Q: What surface of the target does this binder cover?

A: The target is a dinitrogenase iron-molybdenum cofactor biosynthesis domain-containing protein from Methanobrevibacter. The binder, an antibody Fv, covers a strand, the loop after it and the flanking helices, where hydrophobic side chains mix with charged ones. All structures and binding effects here are inferred by computation, not observed.

Q: The target sequence is: MSYKVAIASNDGVNVNEHFGRAEKFLIYEIHEDETYELLETRKANASCVGDGNNGNQRNKVIKLIFDVQVVLVANVGPGAIDDLINNDIKPYATSFTIENALNELIKIDNG

The starting binder is: VH: QVQLVQSGAEVKKPGASVKVSCKAFGYTFTDYFMHWVRQAPGQGLEWVGWINPNNGNTNYAQKFQGRVTMTRDTSISTAYMELSRLRSDDTAVYYCARPPIILRYFPIWGQGTMVTVSS VL: DIQMTQSPSSVSASVGDRVTIACRASESVSFYLNWYQQRPGKAPQLLIYAANKLESGVPSRFSGSGSGTDFTLTINSLQPEDFATYYCQQDLRFPLTFGGGTKLEIK

The predicted pose of the binder on its target:
């Protein structure tokens, strides 16, 4: 089955935004044949998110990406990790390229 | 083959510093974090910290904050861990280890460097 | 910090036995749990990652199960080369933390 990945990125090349401060999330679909494609970009209101440690603010961001199974971010705090896992969203933190991160995610799923 | 080769064993006195090296082979050094993990004789494994070789950013376990410095030289694909103000309970084998990109399990380990701190 | 507790601390078993080793986290680590084998004088070797995924080249007699706080490593049909120390490790939060180890000895 295919699944969705949200990526916190401001340049479309790197995973480079903190979960709670990201202005947008790129939504990728991962296919069973190990291919992926960018579906859309979802914009978050950064002024409503604050520093990413406010639980009410975290819930708004999680709602924005509620339909994804995975989120890739440059950084994520303990409270956000707990909230994501409780909503069945697997957080991964990396500072490397989107391409390398997605290729490795595919390896993990198939391994 | 991906391989991590560490510098040789060291014997130090309390109060001294030690710098352990870890040379990477068989992959693009700057594409992966490098972690350091230690193991005191007869004991379990303890995470020391990581360095991102691409930009030099680090993250240290609180226990080592202020005493550990991790650096790298990208021109020779080598990571370093320096531990200062050594004490006898710093006696351990120090490993470098490389995780994958998005998780922090360790499929690749150096052979370990024994650091002995004795008066 | 997430504390990882392994049990038993040691176990004696014979070649051909089925052995289970338990690992408990002090708080949920979801699936972020890995298992290592370490022979005396050697670096640890990865066996299992993401709770139940077998690392390439690791024999299929090794398997992992569990999620959240309770995890198990199972070795089916123990072989002579399996007598070693086993560690669990969580990779959800920094600092990364390891269990205290389980020494598997020949009976």
């Amino acid at each position: 089955m295919s699944y969705k990945v949200a990526i916190a990125s401001n340049d479309g090349v790197n995973v480079n935004e903190h979960f709670g401060r990201a202005e947008k999330f790129l939504i990728y679909e991962i296919h069973e044949d190990e291919t992926y494609e960018l579906l859309e970009t979802r914009k978050a209101n950064a002024s409503c998110v604050g520093d990413g440690n406010n639980g009410n603010q975290r819930n708004k961001v999680i709602k924005l990406i509620f339909d994804v199974q995975v989120v890739l971010v440059a950084n994520v705090g303990p409270g956000a990790i707990d909230d994501l896992i409780n909503n069945d969203i697997k957080p991964y933190a990396t500072s490397f390229t989107i391409e390398n991160a997605l290729n490795e995610l595919i390896k993990i799923d198939n391994g | 083959q991906v391989q991590l080769v560490q510098s040789g064993a060291e014997v130090k006195k309390p109060g001294a510093s030690v710098k352990v090296s870890c040379k990477a082979f068989g992959y693009t050094f700057t594409d992966y974090f490098m972690h350091w993990v230690r193991q005191a004789p007869g004991q379990g494994l303890e995470w020391v910290g990581w360095i991102n070789p691409n930009n030099g950013n680090t993250n240290y376990a609180q226990k080592f904050q202020g005493r550990v410095t991790m650096t790298r030289d990208t021109s020779i694909s080598t990571a370093y861990m320096e531990l200062s103000r050594l004490r006898s309970d710093d006696t351990a084998v120090y490993y470098c280890a490389r995780p994958p990109i998005i998780l922090r399990y360790f499929p690749i380990w150096g052979q370990g460097t024994m650091v002995t701190v004795s008066s | 910090d997430i504390q990882m507790t392994q049990s038993p601390s040691s176990v004696s078993a014979s070649v051909g036995d089925r052995v289970t080793i338990a690992c408990r986290a002090s708080e949920s680590v979801s699936f972020y749990l890995n298992w290592y084998q370490q022979r005396p004088g050697k670096a640890p070797q990865l066996l299992i990652y993401a709770a139940n995924k077998l690392e390439s080249g690791v024999p299929s007699r090794f398997s992992g199960s569990g999620s959240g706080t309770d995890f198990t490593l199972t070795i089916n049909s123990l072989q002579p080369e399996d007598f070693a120390t086993y560690y669990c490790q969580q990779d959800l939060r920094f600092p990364l933390t390891f269990g205290g180890g389980t020494k598997l000895e020949i009976k």

How are their residues told apart?

A: Binder residues carry HC for the heavy chain or LC for the light chain, and unprefixed residues are the target's. Numbering is sequential along each chain, not by an antibody scheme. Each variant is built on and compared with the baseline, the best design so far.

Q: Can HC R104F be regarded as beneficial for engaging the target?

A: No, it is predicted to be very detrimental. The arginine, in CDR-H3, only grazes A93, yet with phenylalanine the binder has no reliable modelled placement. So faint a contact doesn't explain this, though a rigid ring may fit the loop poorly.

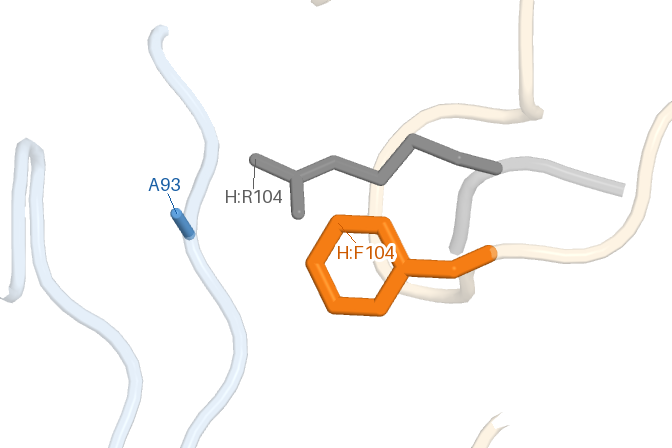
HC R104F near target A93, with the old side chain gray, the new one orange and target residues blue. Only one of the repeated predictions is pictured each time, with dashes for its possible hydrogen bonds; the description keeps to bonds found in a majority of the models.

Q: Weaker or stronger: the binder with both HC R104F and LC Y32H?

A: Much weaker, by prediction. LC Y32 in CDR-L1 hydrogen-bonds to the backbone of P91, while the variant's pose is uncertain. HC R104F already fares badly alone, so the histidine's effect can't be judged.

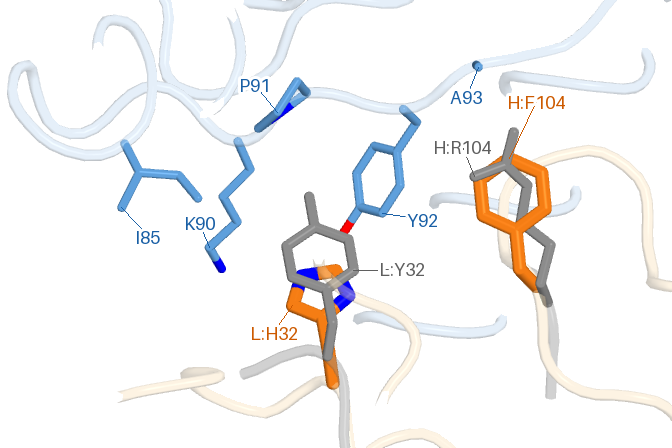
LC Y32H and HC R104F with target I85, K90, P91, Y92 and A93.

Q: In what direction, if any, would HC I102V move binding?

A: Sharply downward, in the model. This CDR-H3 isoleucine nestles among Y92, T94, A101, L105 and I108, and its backbone hydrogen-bonds to E104. Valine yields no dependable pose. It is just one carbon smaller, which suggests that this largely hydrophobic patch between strand and helix needs filling completely.

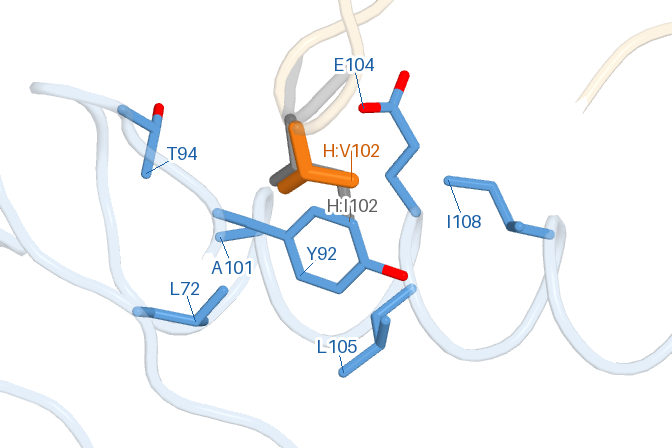
HC I102V among target Y92, T94, A101, E104, L105 and I108.

Q: Does HC Y32D with LC Y49I improve or worsen binding?

A: It is expected to worsen it greatly. HC Y32 in CDR-H1 brushes F96 and E104, and framework residue LC Y49 brushes G111. The variant can't be placed with confidence. Aspartate might be repelled by E104, but either replacement could be responsible.

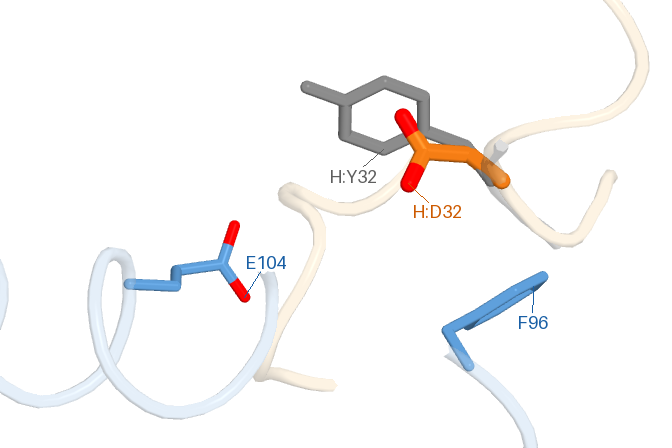
HC Y32D, laid onto the earlier design's pose, near target F96 and E104.

Q: Is HC D31E together with LC S30Y beneficial?

A: Yes, it is predicted to be, and both enter the baseline. HC residue 31, in CDR-H1, skims F96 and N100 before and after. In CDR-L1, the serine rests against I85, whereas tyrosine spreads across I81, D82 and I85 and hydrogen-bonds to D82. Elsewhere, HC N52 loses its hydrogen bond to S95, LC K53 its bond to the I108 backbone, and HC L103 its packing against I108. A hydroxyl-tipped ring plausibly suits this partly hydrophobic, partly acidic helix, although the pairing leaves the credit unsettled.

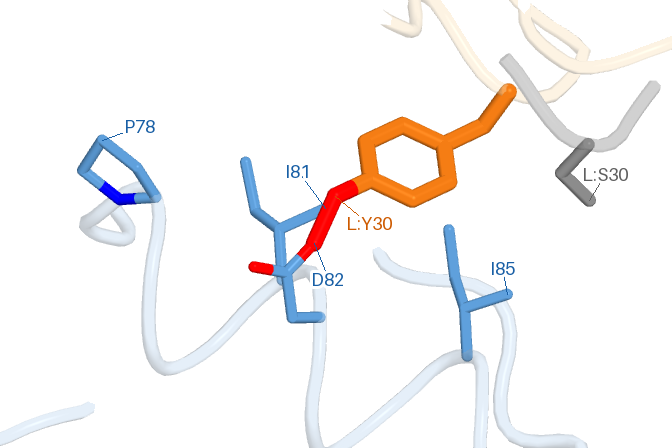
LC S30Y beside target P78, I81, D82 and I85.

Q: Weaker or stronger with HC P100L?

A: Far weaker, as computed. The CDR-H3 proline lies against E104, and leucine reaches I108 as well. The added contact doesn't pay, perhaps because the bulk disturbs how the loop sits.

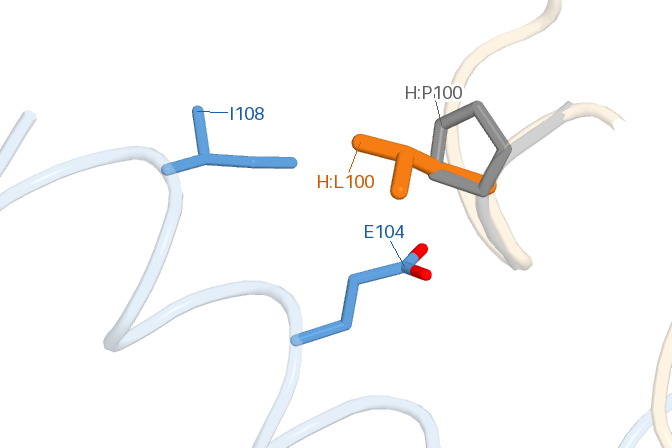
HC P100L beside target E104 and I108.

Q: Which way would HC N52L with LC Y49L move binding?

A: Steeply downward, by prediction. In the current baseline, HC N52 in CDR-H2 meets F96 and LC Y49 leans on I108. The variant has no trustworthy pose, and neither leucine can be singled out.

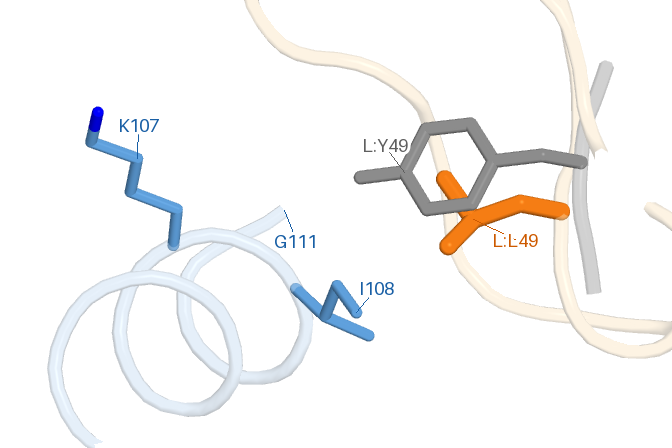
LC Y49L near target K107, I108 and G111.

Q: Can you tell me whether HC P100G improves or worsens binding?

A: It improves predicted binding and joins the baseline. Proline's packing against E104 fades to a light touch with glycine, while LC K53 gains contact with G111. Given the leucine result, the loop probably benefits from extra room or backbone freedom here.

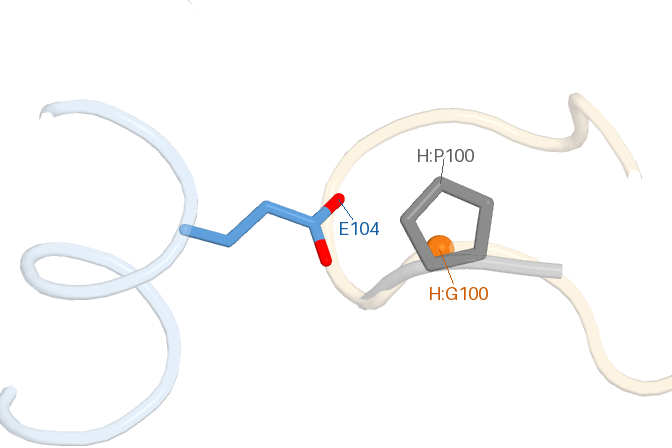
HC P100G beside target E104.

Q: Can LC Y32W be regarded as beneficial?

A: No, it is modelled as detrimental. Tyrosine's hydrogen bond to the P91 backbone gives way to tryptophan packing against I81 and P91. HC R104 also loses the bond it makes to the A93 backbone in this baseline. More ring surface seems a poor exchange for a well-placed hydroxyl.

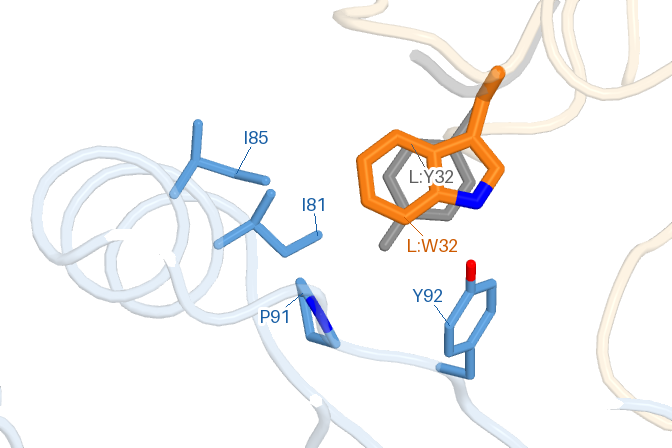
LC Y32W with target I81, I85, P91 and Y92.

Q: Weaker or stronger: the binder with HC R104S?

A: Stronger, by prediction, so it becomes the baseline. Serine gives up arginine's hydrogen bond to the A93 backbone and makes no lasting target contact, but neighbouring HC Y105 gains a hydrogen bond to E104. A small polar residue may let CDR-H3 settle in a way that arginine and especially phenylalanine hinder.

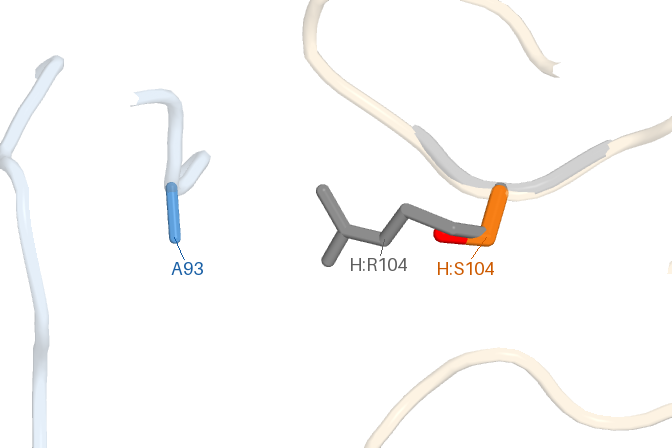
HC R104S near target A93.

Q: In what direction, if any, would HC G100L move binding?

A: Downward, in the model. Leucine presses on E104, which glycine hardly reaches, but HC I102 loses its packing there, HC Y105 its hydrogen bond to E104, and HC L103 its contact with I108. Bulk here appears to unseat the neighbours.

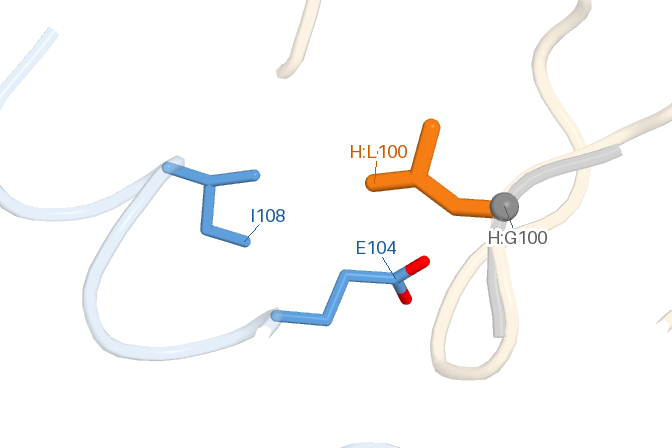
HC G100L beside target E104 and I108.

Q: Does HC F33E with HC Y105A improve or worsen binding?

A: It worsens computed binding. In CDR-H1, glutamate still lies against F96 as phenylalanine does, and HC N52 gains contact there. In CDR-H3, alanine forfeits tyrosine's packing and hydrogen bond with E104. Either that loss or a charge against the F96 ring could be the cost.

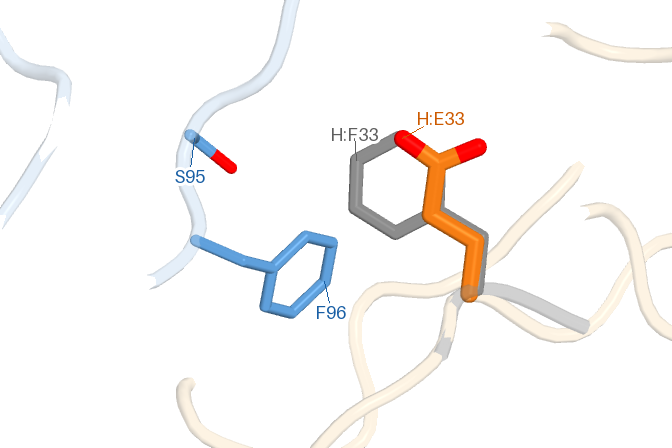
HC F33E beside target S95 and F96.

Q: Would LC L92W benefit engagement of the target?

A: No, it is predicted to be highly detrimental. Either side chain at this CDR-L3 position sits against I81, and the variant even adds contacts from HC N52 to F96 and LC R93 to P78. The contacts don't account for the drop.

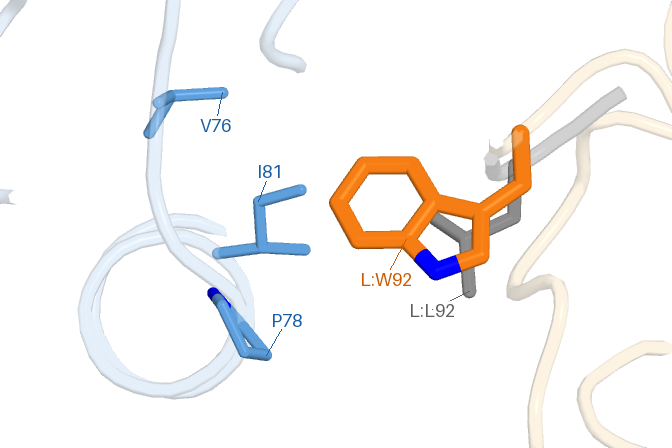
LC L92W near target V76, P78 and I81.

Q: Weaker or stronger with HC F33I?

A: Neither; predicted binding is about the same, and the baseline keeps phenylalanine. Both side chains rest on F96, suggesting that a hydrophobic partner there need not be aromatic.

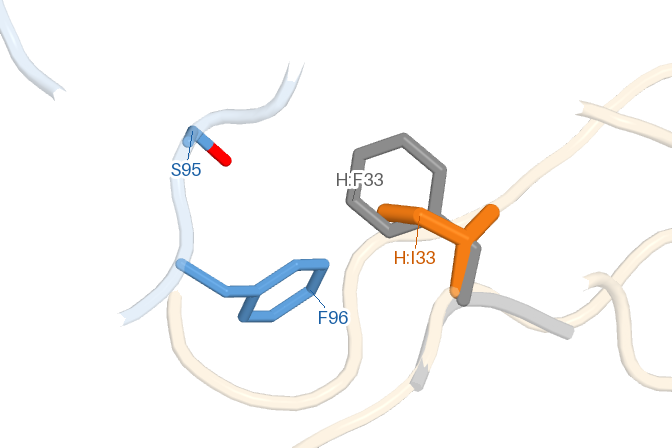
HC F33I beside target S95 and F96.

Q: Which way would HC E31D with HC Y105A move binding?

A: Far downward, as modelled. HC residue 31 still just grazes F96 and N100, while alanine drops tyrosine's hydrogen bond and packing with E104, and LC L92 loses its hold on I81. Both variants containing HC Y105A fall behind, which hints that the tyrosine matters, but neither isolates it.

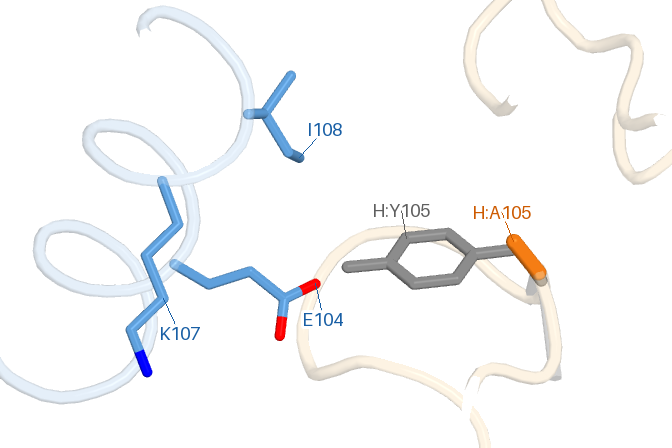
HC Y105A near target E104, K107 and I108.

Q: Can you tell me whether LC F31W improves or worsens binding?

A: Neither; it looks neutral in the prediction, so the baseline stands. This CDR-L1 phenylalanine lies across I85, K90 and Y92. Tryptophan keeps I85 and K90 and swaps packing against Y92 for a hydrogen bond, apparently an even trade.

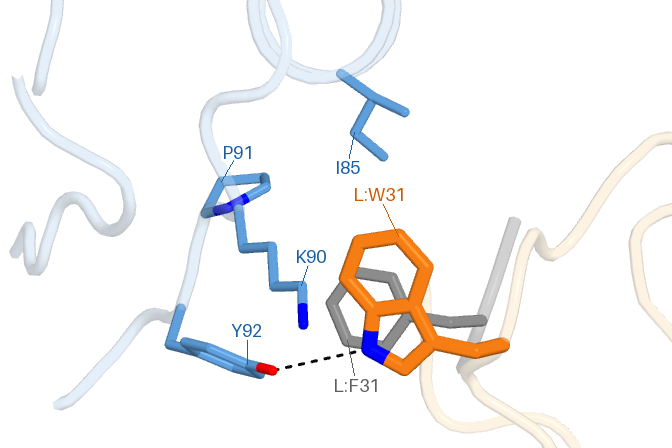
LC F31W with target I85, K90, P91 and Y92.

Q: Can HC Y32E be regarded as beneficial?

A: No, it is expected to be strongly detrimental. Tyrosine and glutamate both only brush F96, so the contacts offer no explanation. The variant containing HC Y32D also fares badly, so negative charge may be unwelcome here.

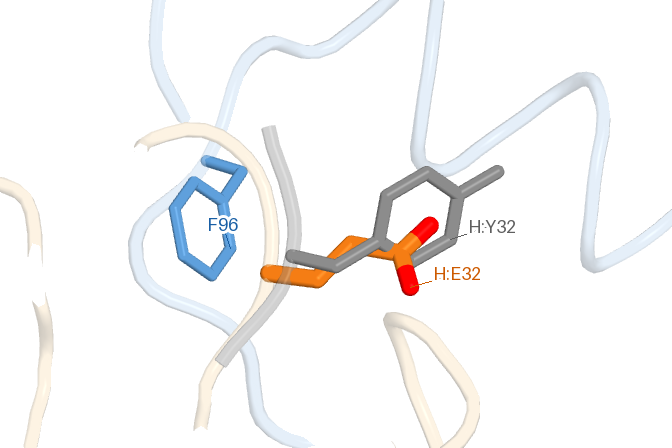
HC Y32E near target F96.

Q: Which design comes out best overall?

A: The one carrying HC D31E, HC P100G, HC R104S and LC S30Y. It is predicted to bind far better than the start, with a confidently modelled interface.

Its sequence is: VH: QVQLVQSGAEVKKPGASVKVSCKAFGYTFTEYFMHWVRQAPGQGLEWVGWINPNNGNTNYAQKFQGRVTMTRDTSISTAYMELSRLRSDDTAVYYCARPGIILSYFPIWGQGTMVTVSS VL: DIQMTQSPSSVSASVGDRVTIACRASESVYFYLNWYQQRPGKAPQLLIYAANKLESGVPSRFSGSGSGTDFTLTINSLQPEDFATYYCQQDLRFPLTFGGGTKLEIK

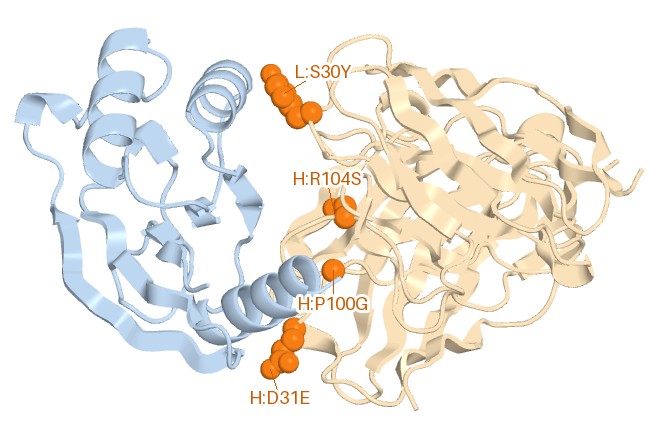
The whole final complex, with the target pale blue, the binder pale orange and side chains that differ from the start as orange spheres.

Q: What does this target want from a binder?

A: The predictions favor a hydrophobic CDR-H3 tip. HC I101, HC I102 and HC L103 cover the surface from Y92 and F96 to I108, with backbone hydrogen bonds to T94 and E104, and HC Y105 also bonds to E104. Small residues at HC positions 100 and 104 seem to help that loop settle, and HC position 33 can meet F96 with phenylalanine or isoleucine.

On the light chain, they favor aromatics in CDR-L1: LC Y30 against the helix at D82, phenylalanine or tryptophan at LC position 31, and LC Y32 bonding to the P91 backbone. LC L92 covers I81, and LC Y49 covers I108.

They disfavor valine at HC 102, leucine at HC 100, phenylalanine at HC 104, an acid at HC 32, and tryptophan at LC 32 or LC 92. In these models, a larger side chain can touch more of the target and still make a poorer binder.